The target is a bacterial Roadblock/LAMTOR2 domain-containing protein.

Target sequence: MYDTEQLNAIDNAILEHLIGAGIDHVIFMDLSGNAIAKHSNGKTDLDATSFAALAAGNFAAVDAMARLVGESEFSLLFHKGEKLSIHFSKVTEDTLLISMFGKNISLGLVRLKVAETIEEINRVLS

Starting nanobody, numbered sequentially along the chain: EVQLLESGGGEVQPGGSLRLSCAASGFTLSTYRIHWYRQAPGKQREWVSTIDSGGTKIYAESVKGRFTISRDNAKNTLYLQMSSLRAEDTAVYYCAREDYERDFLIVWGQGTLVTVKP

The two are predicted to dock like this:
């Protein structure tokens, strides 16, 4: 339920703050796995539809695990691979921002840039 | 046939300027989000700048204040005005259009080489 102006602003925020910082792929999606915005650095293809569906399931499982152990949520959801890492963040009650990045950028900087992006997206949606 | 053709690359001294062009055919440039990317030898492709359909311009931090994206709708041509060029700006520069249907298959041009030499 986003108008064209909101979608453009979300796209621009992701490009400027995340892709521009050296993050390789970014997906903004709902909790059901539907991608709202997708951006990449154009280096390689990603099956973003399949990835978003798996990411939604992964988040839901981890969210359920948090409640099982008495947490309302985990403060960091992050998968570190040898070549690529994946960072998850909630943007709204119903949406996720997924960032995939390599060794060229630290998790610390990714988290900072994600926070900036989330602020901008929430401003656009208000 | 959707096509993008970059031109205007060349050799320049540090601190110099160049203007790149990207001629679009087979579509109306002003109705799409159009990007500049660059790729130095042995490096990952790097996003440089975007102009959206509403005319809003955004830039990678590494080029902000030095590069200006623009378009000429009558000529269906995208531009990148580069100034205060540095050695790290040496790269093949590409223009790219998002593929329609939000499936993010980027349509790429052939590229134009910019070399910043001492």
């Amino acid at each position: 339920m986003y108008d064209t102006e909101q979608l453009n602003a979300i796209d621009n925020a992701i490009l400027e703050h995340l892709i521009g910082a050296g993050i390789d792929h970014v997906i903004f999606m709902d909790l059901s796995g539907n991608a709202i915005a997708k951006h990449s650095n154009g280096k390689t293809d990603l099956d973003a539809t399949s990835f978003a569906a798996l990411a939604a399931g992964n988040f839901a499982a981890v969210d359920a695990m948090a409640r099982l152990v008495g947490e309302s949520e985990f403060s960091l959801l992050f998968h570190k691979g040898e070549k690529l890492s994946i960072h998850f963040s909630k943007v709204t009650e119903d949406t996720l921002l997924i960032s995939m990045f390599g060794k060229n950028i630290s998790l610390g900087l990714v988290r900072l840039k994600v926070a900036e992006t989330i602020e901008e997206i929430n401003r656009v949606l208000s | 046939e959707v096509q993008l053709l970059e031109s205007g690359g060349g050799e320049v001294q540090p601190g110099g300027s160049l203007r790149l062009s990207c001629a679009a055919s087979g579509f109306t440039l002003s109705t799409y989000r159009i990007h500049w990317y660059r790729q130095a030898p042995g490096k990952q492709r790097e996003w440089v700048s975007t102009i959206d359909s509403g005319g809003t311009k955004i830039y990678a931090e590494s080029v902000k204040g030095r590069f200006t994206i623009s378009r000429d709708n009558a000529k269906n041509t995208l531009y990148l005005q580069m100034s205060s060029l540095r050695a790290e700006d040496t790269a093949v520069y590409y223009c790219a259009r998002e593929d329609y249907e939000r499936d993010f298959l980027i349509v790429w041009g052939q590229g134009t080489l910019v070399t910043v030499k001492p």

All structures and binding effects described here were computed, and none was measured.

## Mutant 1: R33S and H35W

The first mutant changed two CDR1 residues. R33 formed a salt bridge with the target's D11 and hydrogen bonds with its N8 and N12, while H35 rested against target L15. In silico, the pair sharply lowered affinity, and the starting design remained the running best.

No reliable bound arrangement emerged. Serine probably could not reach the arginine's partners, and tryptophan may have crowded the interface, but the two effects could not be separated.

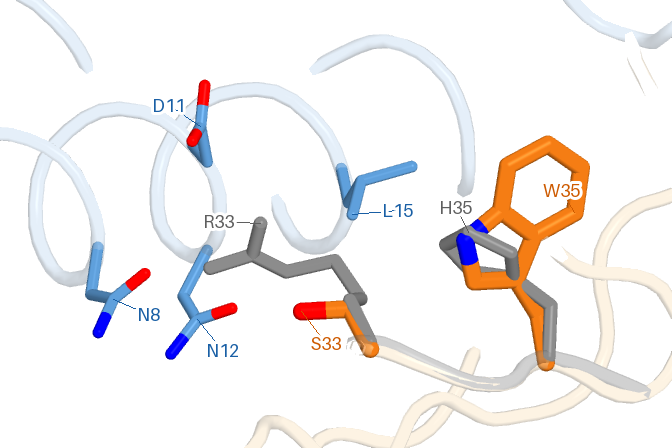
R33S and H35W overlaid on the earlier pose, with old side chains gray, new ones orange, and target N8, D11, N12 and L15 blue. Dashes in these pictures mark polar contacts in a single prediction; only those that persist from model to model count as bonds in the text.

## Mutant 2: L29I

L29, also in CDR1, had no lasting contact with the target. Relative to the running best, L29I was predicted to give a roughly equivalent binder, and it was not kept.

Isoleucine stayed off the target too, which likely explains the indifference. The salt bridge from binder D103 to target K38 disappeared at little apparent cost.

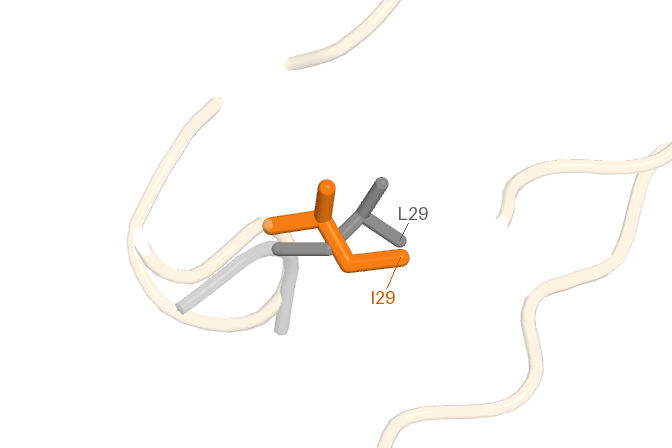
L29I, with no target residue near enough to be drawn.

## Mutant 3: R33L

This time only R33 changed, putting leucine where arginine had held target N8, D11 and N12. Predicted engagement of the target waned steeply, and the change was dropped.

The nanobody could not be placed with confidence. Leucine has neither a charge nor side-chain hydrogen-bond donors, so it presumably left this polar stretch of helix unsatisfied.

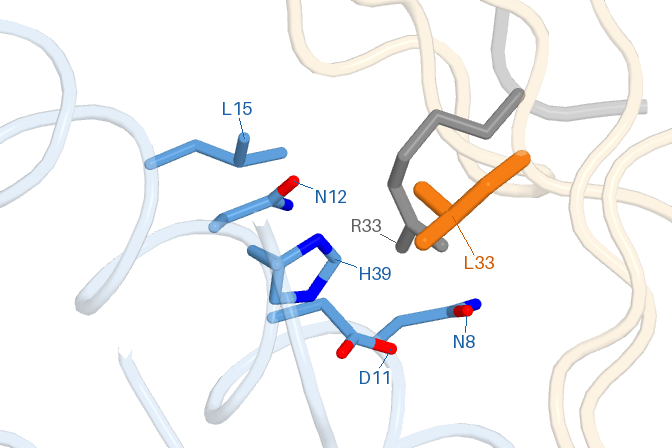
R33L beside target N8, D11, N12, L15 and H39.

## Mutant 4: D52Q and F104D

D52 in CDR2 hydrogen-bonded to target N12, and F104 in CDR3 lay against K38 and H39 on a target strand. With glutamine and aspartate in their places, the computed binding outlook was strongly negative, and neither was kept.

There was no trustworthy complex to inspect. Lengthening and neutralizing residue 52 may have spoiled its hydrogen bond, and losing the ring at 104 may have cost packing. Either could have dominated.

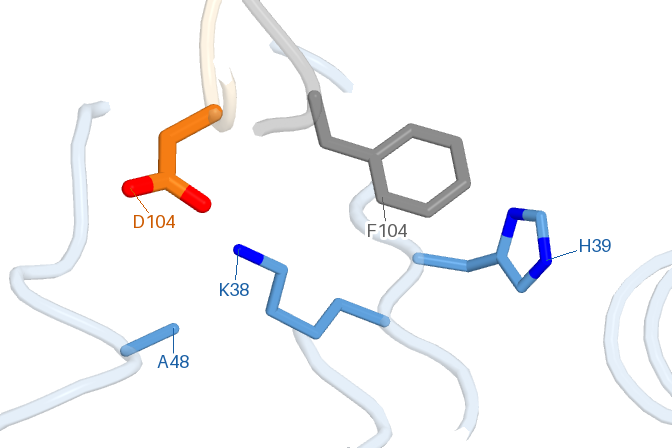
F104D superimposed on the earlier pose, near target K38, H39 and A48.

## Mutant 5: H35I and F104E

Isoleucine replaced the histidine touching target L15, and glutamate replaced the ring lying on target K38 and H39. With both changes, the modelled complex seemed far more loosely bound, so the starting design stayed.

The binding mode was unresolved. An acid might look attractive near a lysine, but packing against lysine often uses its hydrocarbon stem, which suits a ring. That reading is tentative, since H35I came along.

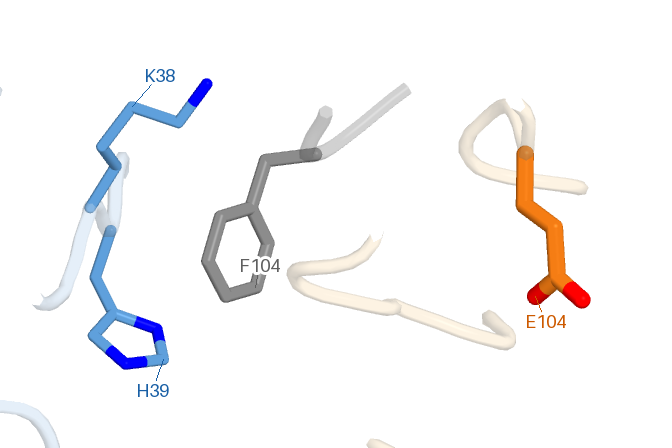
F104E laid onto the earlier pose, with target K38 and H39.

## Mutant 6: D52S

Serine shortened the CDR2 side chain that hydrogen-bonded to target N12. Within the binding region, D52S was predicted to disfavor binding, and it was set aside.

S52 made no persistent contact with the target. Its hydroxyl probably fell short of the asparagine that the carboxylate had reached.

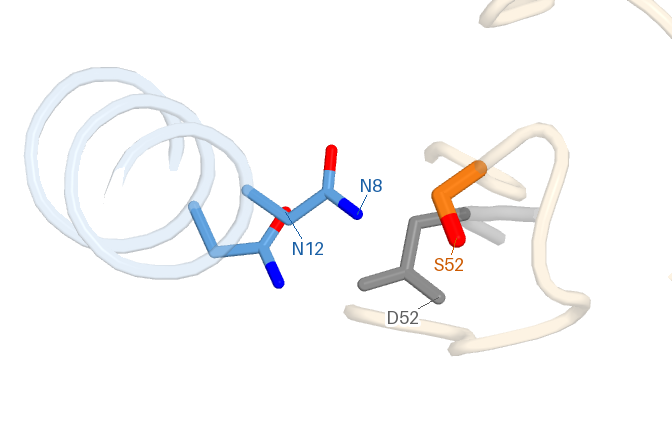
D52S near target N8 and N12.

## Mutant 7: D52N

Asparagine kept the size of D52, the partner of target N12, while removing its charge. In silico, D52N lowered affinity severely, leaving the running best as it was.

No dependable pose was found. An amide swaps one acceptor oxygen for a donor group, which may have mismatched the target's asparagine. The contacts did not explain why this cost more than serine.

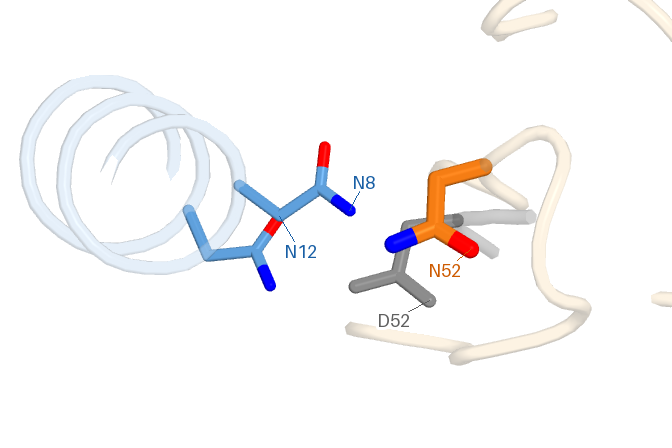
D52N facing target N8 and N12.

## Mutant 8: I58V

I58 in CDR2 sat against N12, L15 and E16 on the target helix, and valine trimmed it by one carbon. Relative to the running best, I58V made a far better predicted binder and was carried forward.

V58 still touched target N12 and E16 but no longer L15. Binder W47 gained a backbone hydrogen bond to target N41, and binder S53 a hydrogen bond to target N8. Against that, binder H35 and Y37 eased off target L15 and N41 respectively, binder D103 lost its bridge to target K38, and binder E98 approached the like-charged target D11. The smaller side chain may have let the nanobody settle differently, though such mixed shifts did not fully explain the size of the gain.

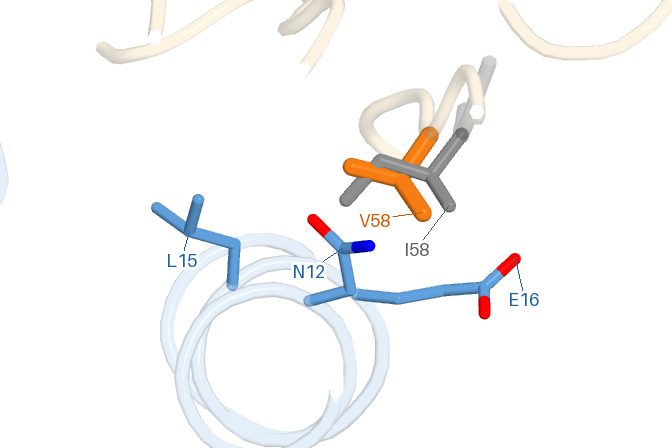
I58V alongside target N12, L15 and E16.

## Mutant 9: R33N and V58H

In the new running best, R33 held target N8, D11 and N12, now including the backbone of N8, and V58 touched target N12 and E16. With asparagine and histidine substituted, computed engagement fell drastically, and both were discarded.

No convincing complex formed. Asparagine lacks arginine's reach and charge, and histidine added bulk where trimming had helped, so both were plausible causes.

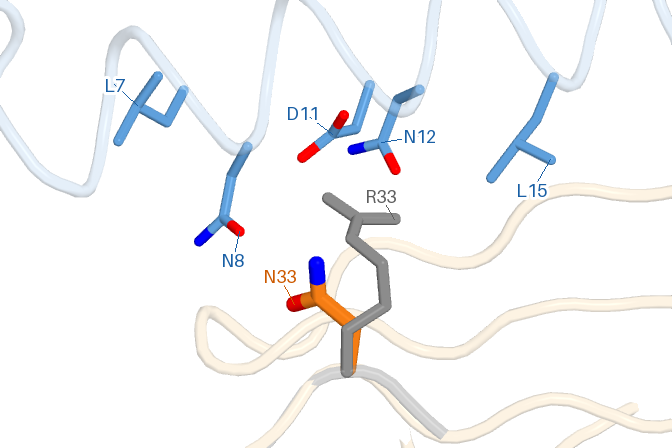
R33N overlaid on the earlier pose, among target L7, N8, D11, N12 and L15.

## Mutant 10: D52N on the V58 background

D52 now leaned on target N8 as well as hydrogen-bonding to target N12. The predicted outlook for exchanging it for asparagine was again strongly negative, and aspartate stayed.

The placement was once more uncertain. The same result on two backgrounds suggested that the carboxylate itself mattered, since matching its shape was not enough.

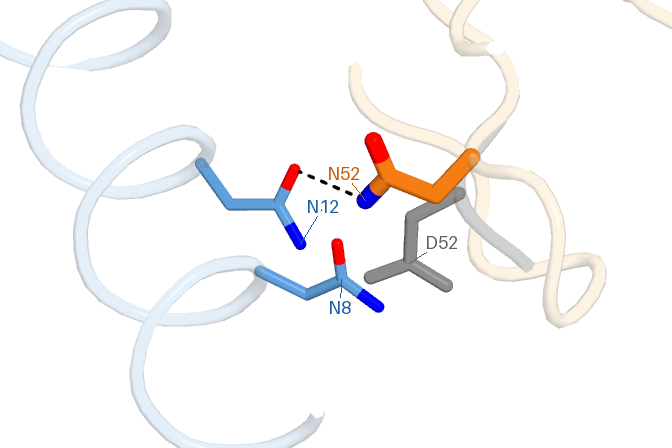
D52N with target N8 and N12.

## Mutant 11: H35P

By now H35 only grazed target L15. With proline there, the modelled complex seemed much more loosely bound, and the change was not retained.

P35 had no stable target contact. Binder F104 left target A35 and A37 and picked up S40, while binder Y37 and Q44 met target G42 and K43 respectively. Binder E98 was no longer close to target D11. Proline removes a backbone donor and restricts the chain, so it may have distorted the structure supporting the binding face.

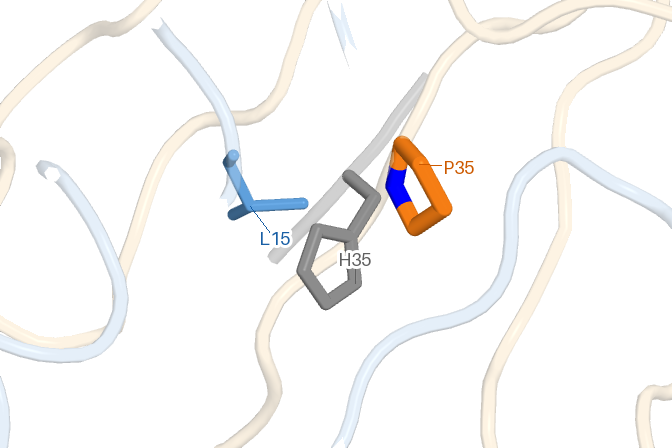
H35P near target L15.

## Mutant 12: V58N and F104N

Asparagine replaced both V58, which touched target N12 and E16, and F104, which covered target A35, I36, A37 and K38. Together these interface changes were predicted to disfavor binding, and neither was carried on.

N58 still touched target N12 and hydrogen-bonded to E16, but N104 had no steady partner. Binder E61 gained contact with target A21 and a salt bridge to target K113. Meanwhile binder W47 came off target E16, and binder D52 and S53 came off target N8. The new polar bonds apparently did not repay these losses, although neither change was tested alone.

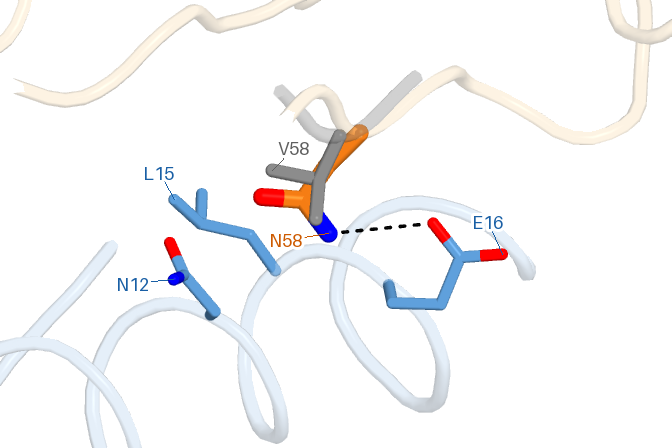
V58N beside target N12, L15 and E16.

## Mutant 13: T50F

T50 in CDR2 lay against target L15, and phenylalanine offered that leucine a larger hydrophobic partner. In silico, T50F greatly reduced affinity, so threonine remained.

The variant had no well-defined position on the target. Most likely the ring was too big for the space and held the surfaces apart.

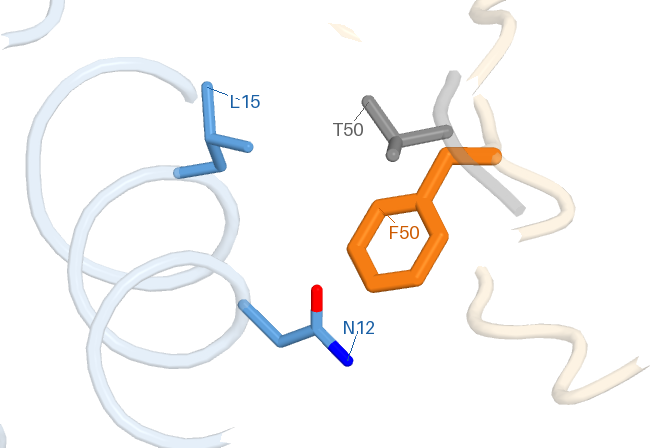
T50F next to target N12 and L15.

## Mutant 14: L29I and Y100R

L29 still made no regular target contact, while Y100 in CDR3 hydrogen-bonded to target D11. Relative to the running best, L29I with Y100R gave a better predicted binder, and both changes were kept.

R100 formed a salt bridge with target D11, packed against its L7 and hydrogen-bonded to the backbone of its I36. The bridge from binder D103 to target K38 also returned. I29 remained out of contact and had been neutral alone on the starting design, so the arginine was the likely source of the gain. It linked the target's helix and strand, and may have offset the repulsion between binder E98 and target D11.

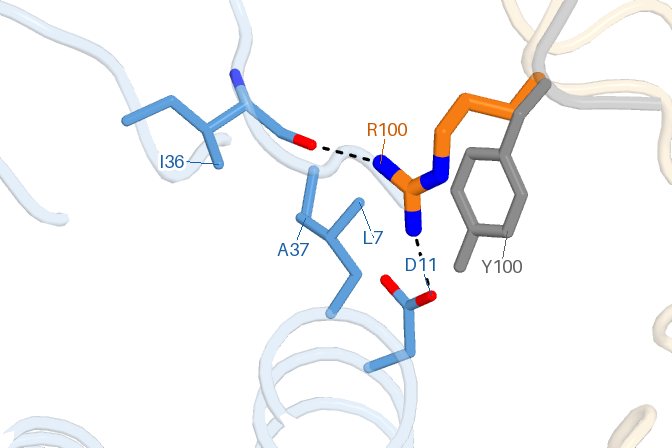
Y100R with target L7, D11, I36 and A37.

## Mutant 15: R33Y

With R100 also paired to target D11, tyrosine replaced R33, which still bridged that aspartate and bonded to target N8 and N12. Predicted engagement weakened greatly, and the running best stood.

Y33 packed against and hydrogen-bonded to target N8 and D11, but lost the salt bridge and the bonds to target N12 and the N8 backbone. The close approach of binder E98 to target D11 also vanished. A single hydroxyl apparently could not replace a charged group with several donors.

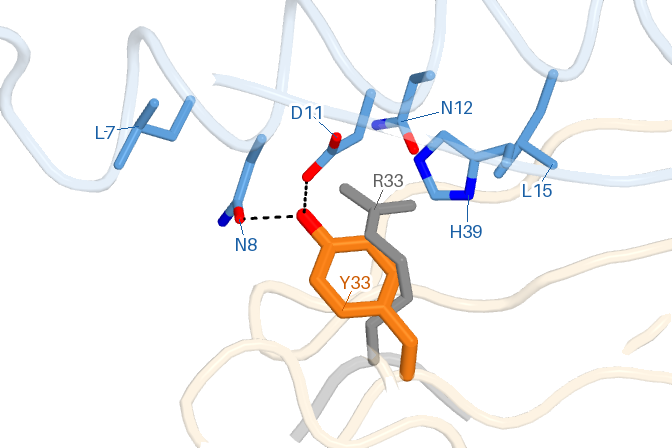
R33Y among target L7, N8, D11, N12, L15 and H39.

## Mutant 16: R33E

Glutamate reversed the charge of the residue holding target N8, D11 and N12. The computed binding outlook was strongly negative, and arginine was retained.

No credible bound pose remained. The carboxylate would be expected to repel target D11 and could not donate the arginine's hydrogen bonds.

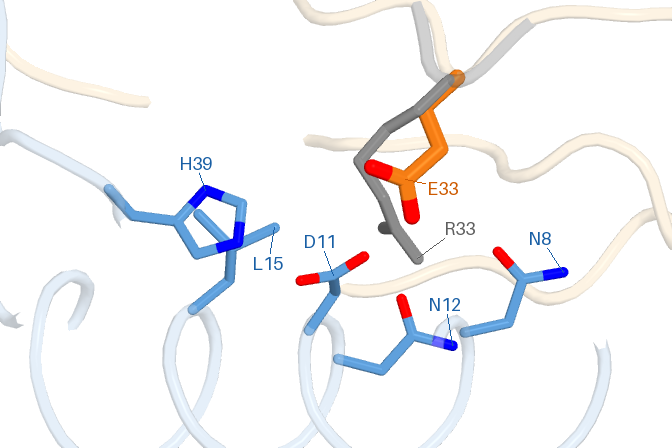
R33E superimposed on the earlier pose, with target N8, D11, N12, L15 and H39.

## What this target wants

The best design overall came from mutant 14 and carried L29I, I58V and Y100R. It was predicted to bind far better than the starting nanobody, with a confidently modelled interface.

Final sequence: EVQLLESGGGEVQPGGSLRLSCAASGFTISTYRIHWYRQAPGKQREWVSTIDSGGTKVYAESVKGRFTISRDNAKNTLYLQMSSLRAEDTAVYYCAREDRERDFLIVWGQGTLVTVKP

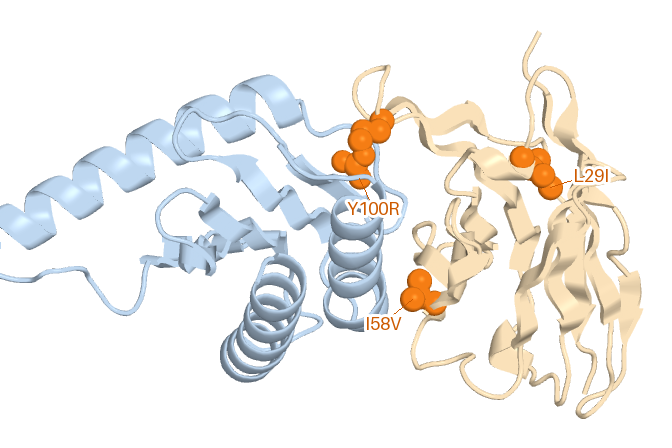
The whole final complex, with the target pale blue, the binder pale orange and the side chains that differ from the start as orange spheres.

The predictions favor a binder that meets the target helix at N8, D11 and N12 with precise polar chemistry. On the binder, that means arginine at 33, where every variant fared far worse, and aspartate at 52, where even asparagine was costly. A second arginine at 100 appears to help by sharing target D11 and reaching the backbone of target I36.

Around target L15 and E16, they favor compact binder side chains, threonine at 50 and valine at 58. Phenylalanine appears to suit binder position 104, against target A35 to K38, although its polar replacements were only tried alongside other changes. The framework also carries part of the modelled interface, though it was never varied: binder W47 covers target L15, E16, I19 and G20, binder Y37 bonds to the backbone of target S40, and binder K64 pairs with target E16.

Binder position 29 tolerates either leucine or isoleucine. The predictions argue against removing the charge at 33 or 52, placing a large ring at 50, introducing proline at 35 and, less certainly, trading the ring at 104 for a small polar or acidic group.